Student: The target is human proteasome assembly chaperone 4: MEGLVVAAGGDVSLHNFSARLWEQLVHFHVMRLTDSLFLWVGATPHLRNLAVAMCSRYDSIPVSTSLLGDTSDTTSTGLAQRLARKTNKQVFVSYNLQNTDSNFALLVENRIKEEMEAFPEKF

The starting design is a 93-residue minibinder: SLRLKRSILFRQLIALAKILIYYLSQLAEEAAEEGIDAYVHASAYIEDDEDGNVEIESDFDFDPSVVPEDIQELVRIYYRQLRQFRQVVAAEQ

Predicted starting complex, target first:
């Protein structure tokens, strides 16, 4: 092994799950950090449409930023905002599905919320 | 405000560094288990005290042949956000 790793934080926890939404198999990769959450959603192993959001003590609407991807596609930023509000954490979302239908995106979000309810310790 | 932007960027950097250290460490372990002779280095120390003293030491250095392109892109995003953070710190002074 070659490498020197000096971490700036605590432990990392992983939770992976999948769901068939309409006719597509969707994979979910959750990384829980100390006070942040990284969520990857997709069908293929790519990093696309990365956004981050966090709650502010001063605003009811979380602050969000697109870090990678087409800024006209608000799927990642919207999901990050809503999950940040729900969890009161900094949330990163990478959305890697070609289907841009807003109803499909709602199914994706609802499946994430169901998992949060079933396994809250994993978020 | 510049102070809010500084705080947001700082929290982003901490999280991005943790994500990168995790994935690069996993890749280093996988390469070692497979007997692949490739280097992967990931370390970060990031501190911003309230007196304007900022300490950032980051090293994300690797053989591109063993790191997926999407992780390489995440490293580029980290350094872009670091540059923005340093600009905000400088503007506050």
């Amino acid at each position: 092994m070659e490498g020197l790793v000096v971490a700036a934080g605590g432990d990392v926890s992983l939770h992976n799950f999948s769901a068939r939404l309409w006719e597509q198999l969707v994979h979910f990769h959750v990384m829980r950090l100390t006070d942040s959450l990284f969520l990857w959603v997709g069908a293929t192993p790519h990093l696309r449409n990365l956004a981050v959001a966090m709650c502010s003590r001063y605003d009811s609407i979380p602050v969000s930023t697109s870090l990678l991807g087409d800024t006209s596609d608000t799927t990642s930023t919207g999901l990050a905002q809503r999950l940040a509000r729900k969890t009161n954490k900094q949330v990163f979302v990478s959305y890697n599905l070609q289907n841009t239908d807003s109803n499909f995106a709602l199914l994706v979000e609802n499946r994430i919320k169901e998992e949060m309810e079933a396994f809250p310790e994993k978020f | 405000s510049l102070r809010l932007k500084r705080s947001i960027l700082f929290r982003q950097l901490i999280a991005l560094a943790k994500i990168l250290i995790y994935y690069l460490s996993q890749l280093a372990e996988e390469a070692a288990e497979e007997g692949i002779d490739a280097y992967v280095h990931a370390s970060a120390y990031i501190e911003d005290d309230e007196d304007g003293n900022v300490e950032i030491e980051s090293d994300f250095d690797f053989d591109p042949s063993v790191v997926p392109e999407d992780i390489q892109e995440l490293v580029r995003i980290y350094y872009r956000q670091l540059r923005q953070f340093r600009q905000v710190v400088a503007a506050e002074q």

Where do they meet?

Tutor: On a largely hydrophobic surface of target strands and adjoining loops. Binder helix 1 lies across target M31, L33, F38, V52, M54 and F92, while helix 2 covers target L47, L67 and L68. All structures and binding changes here are computational predictions, not observations. Each mutant is compared with the template, the best design so far.

Student: What does H41→V do in binder strand 1?

Tutor: It ranks worse. Neither side chain keeps contact with the target, but the pose shifts, and binder Q12, I19 and Y23 lose target V52, L33 and M31, respectively. Other contacts form, and the effect is probably indirect.

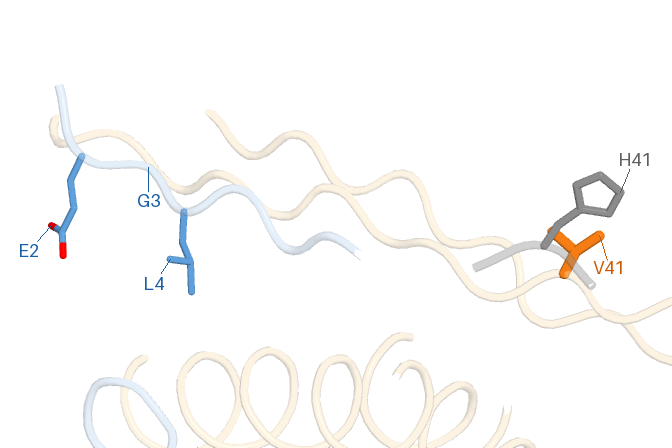
H41→V, with the old side chain gray, the new one orange, and target E2, G3 and L4 blue. These views use one predicted model apiece and draw its polar contacts as dashes; a bond that most other predictions lack is treated as absent in the text.

Student: And D37→S, in a binder loop?

Tutor: This also ranks worse. Position 37 has no lasting target contact either way. Elsewhere, binder R80 loses its hydrogen bond to the target L67 backbone, among other gains and losses, but no clear cause emerges.

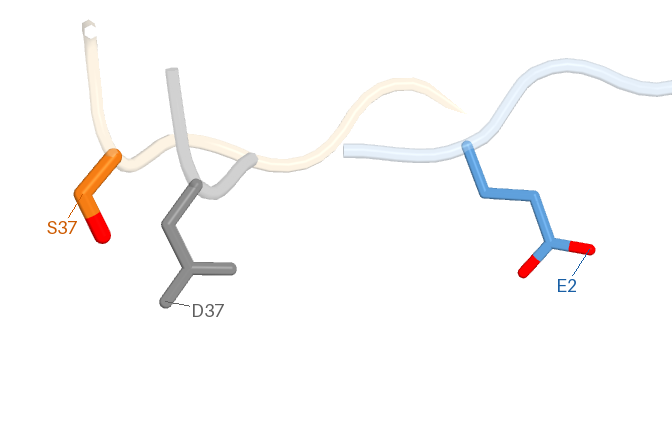
D37→S, shown with target E2.

Student: What about Y22→F with S25→V, in helix 1?

Tutor: The pair ranks far worse. Binder Y22 rests against target V12, L14 and M31, whereas phenylalanine, lacking the hydroxyl, keeps only M31. The new valine meets target G3, and the pose shifts. Losing the tyrosine's broader packing may matter, but neither mutation is tested alone.

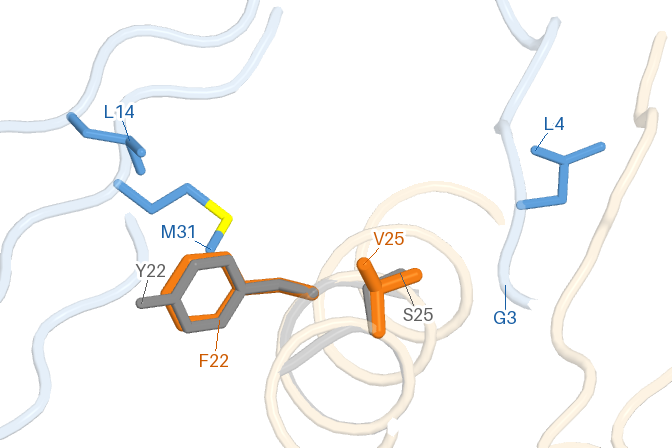
Y22→F and S25→V, with the old binder laid onto the new pose, near target G3, L4, L14 and M31.

Student: How does K18→E fare, in the same helix?

Tutor: It ranks better and becomes the template. Lysine already touches target L33 and hydrogen-bonds to T34. Glutamate does both, and also packs against T34 and hydrogen-bonds to its backbone, where a carboxylate can accept a bond from an amide NH. Binder R11 gains a salt bridge to target D35 too. A closer fit to this loop may explain the gain in this design.

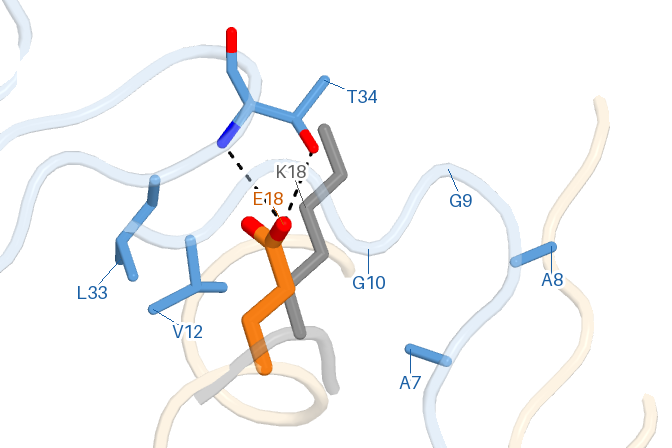
K18→E, with target residues including V12, L33 and T34.

Student: What happens with S43→Y, in strand 1?

Tutor: The ranking is about the same, so the template stays. The larger tyrosine reaches target L4, where serine has no steady partner. However, the binder shifts and its R11 and I77 lose packing with target M54 and L67, perhaps offsetting the new contacts.

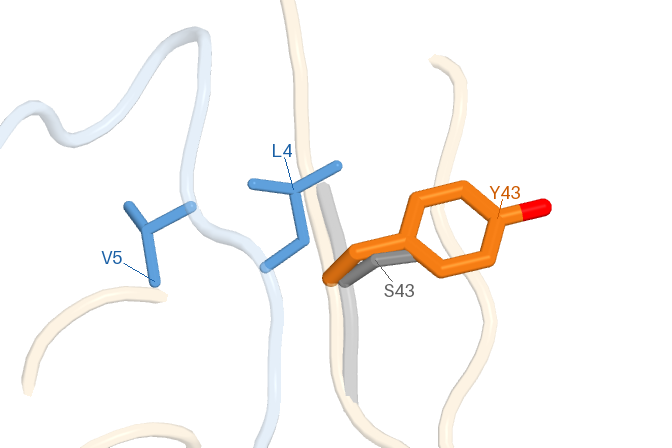
S43→Y beside target L4 and V5.

Student: And A15→G, in helix 1?

Tutor: That mutant ranks better, and G15 joins E18 in the template. Alanine sits against target F92, while glycine only grazes target L33, S36 and F92. Meanwhile binder I8 gains packing with target V63, and binder Q12 meets target V52 and hydrogen-bonds to T65. Glycine usually costs helix stability, but removing the methyl may let the neighbours settle onto the target strands.

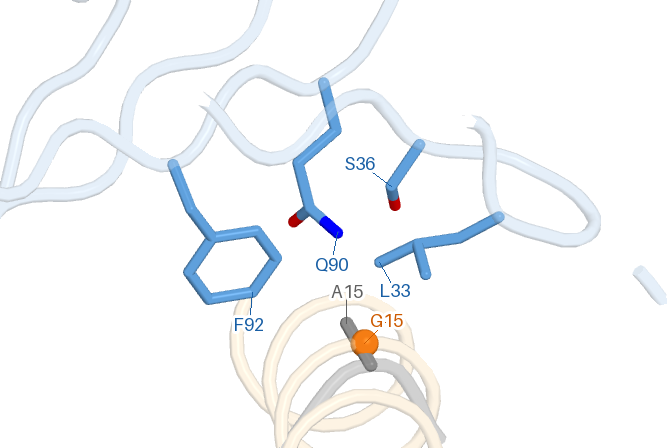
A15→G among target L33, S36, Q90 and F92.

Student: What does reversing a strand 1 charge with D49→R do?

Tutor: It ranks about level with the template and is not kept. Neither residue holds on to the target. The pose moves, adding contacts with the target's N-terminal segment while losing the salt bridge from binder R11 to target D35.

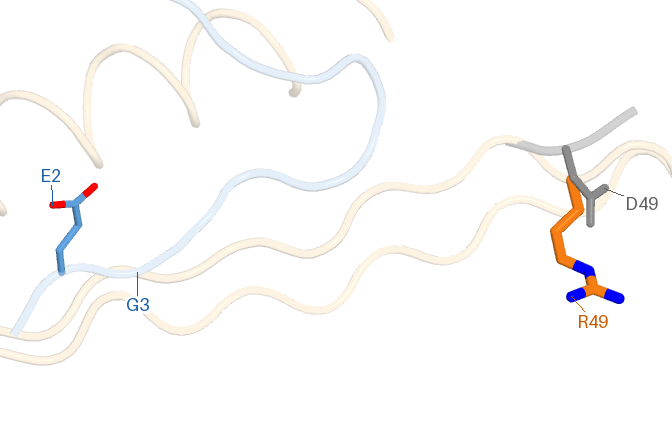
D49→R, shown with target E2 and G3.

Student: How about E92→L, at the end of helix 2?

Tutor: The rank hardly changes, and E92 stays. This position lies away from the target, so replacing its charge with a hydrophobic side chain adds no direct packing.

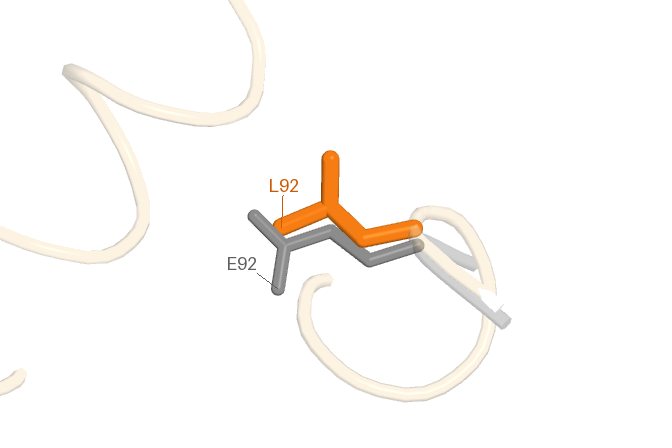
E92→L, with no target residue close enough to be drawn.

Student: And D49→N, back in strand 1?

Tutor: Again it ranks about the same, leaving the template as it is. Asparagine just brushes target M1, and binder A44 gains a backbone hydrogen bond with target V6, while binder Y23 trades target F38 and L47 for M31. Acidic, basic and neutral residues fare alike at 49, suggesting that its charge matters little.

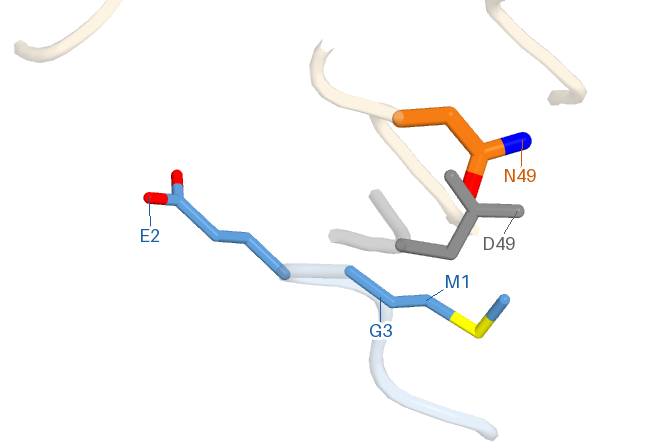
D49→N near target M1, E2 and G3.

Student: What does S43→K do in that strand?

Tutor: It leaves the ranking essentially unchanged and is not carried forward. Serine and lysine both merely skim target A8. A backbone hydrogen bond appears between binder I46 and target L4, but extra contact with the target's N-terminal segment again brings no clear benefit.

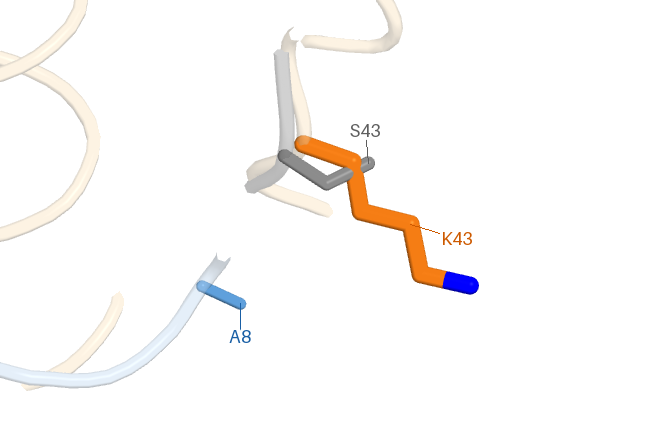
S43→K beside target A8.

Student: What about Q12→R in helix 1, together with D48→E in strand 1?

Tutor: They rank roughly even with the template, which stays. Arginine preserves the glutamine's packing with target V52 and its hydrogen bonds to target T65 and Q90, the latter through the binder backbone, and adds target F92. Binder E48 gives up the aspartate's faint contact with target E2 and G3. The pose shifts and binder I8 leaves target V63, so gains and losses may cancel.

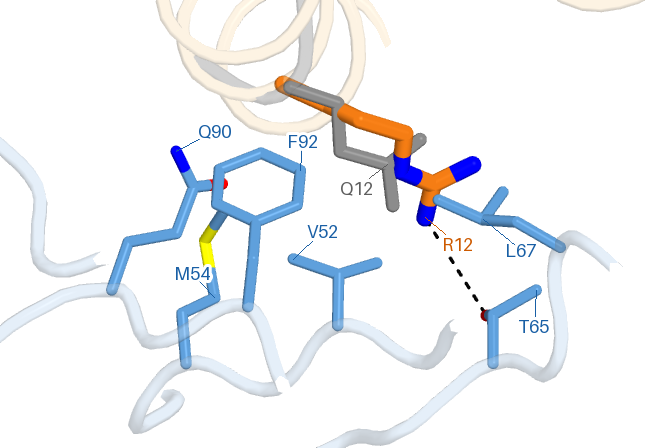
Q12→R among target V52, M54, T65, L67, Q90 and F92.

Student: What if E18→K puts lysine back in helix 1?

Tutor: It ranks about the same, and the template keeps E18. The hydrogen bonds to target T34 disappear, but in a shifted pose lysine touches target V5 and L33 and forms a salt bridge to target D35, which binder R11 loses. So glutamate's earlier advantage is not a fixed charge preference. With G15 present, this loop seems to accommodate either residue.

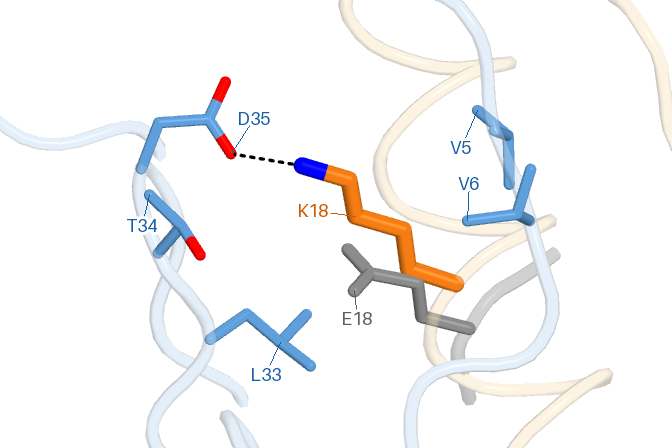
E18→K with target V5, V6, L33, T34 and D35.

Student: How do L16→A in helix 1 and Y45→I in strand 1 fare together?

Tutor: This mutant ranks far worse. In the template, binder L16 lies against target F92, while binder Y45 touches target V5 and pairs its backbone with target V6. The mutant cannot be placed reliably on the target, so its contacts are unknown. Smaller side chains could weaken the interface or the binder's own fold, and neither mutation can be singled out.

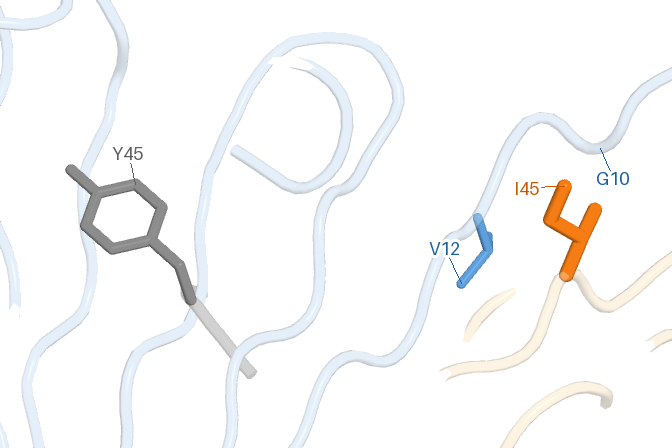
Y45→I, with the old binder laid onto the new pose, near target G10 and V12.

Student: And D48→E in strand 1 with I77→V in helix 2?

Tutor: The pair ranks slightly better, and both enter the template. Valine covers target L67 and L68 as isoleucine does, with one less carbon, while E48 again loses the faint contact with target E2 and G3. These contacts do not explain the small gain, and neither mutation is tested alone.

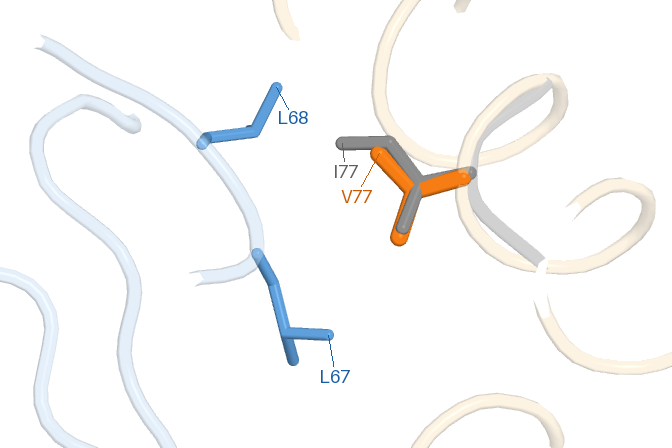
I77→V beside target L67 and L68.

Student: Which design ranks best overall?

Tutor: The one carrying A15→G, K18→E, D48→E and I77→V. It ranks far better than the start and has a confidently predicted interface: SLRLKRSILFRQLIGLAEILIYYLSQLAEEAAEEGIDAYVHASAYIEEDEDGNVEIESDFDFDPSVVPEDIQELVRVYYRQLRQFRQVVAAEQ

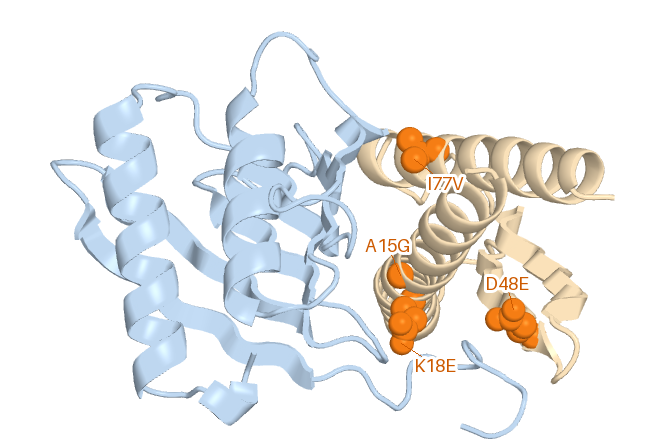
The final complex, with the target pale blue, the binder pale orange, and side chains that differ from the start as orange spheres.

Student: So what does this target want from a binder?

Tutor: The predictions favor broad hydrophobic coverage from both helices. On helix 1, that means aliphatic side chains, with I8 on target M54 and V63 and with L16 and I19 around target F92. It also means aromatic ones, with Y22 on target L14 and M31 and Y23 on target F38 and L47. On helix 2, L74 covers target L47, and valine or isoleucine at 77 covers target L67 and L68. Glycine is favored over alanine at binder position 15.

Polar side chains frame this patch. Binder R11 pairs with target D35, Q12 with target T65, and E18 with target T34, although lysine at 18 ranks similarly alongside G15. Binder D70 and R80 hydrogen-bond to the target backbone at L47 and L67.

The predictions argue against Y22→F with S25→V, against L16→A with Y45→I, and against H41→V and D37→S despite their lack of steady target contact. They give little reward for changing binder positions 43, 49 or 92, or simply adding contacts with the target's N-terminal segment.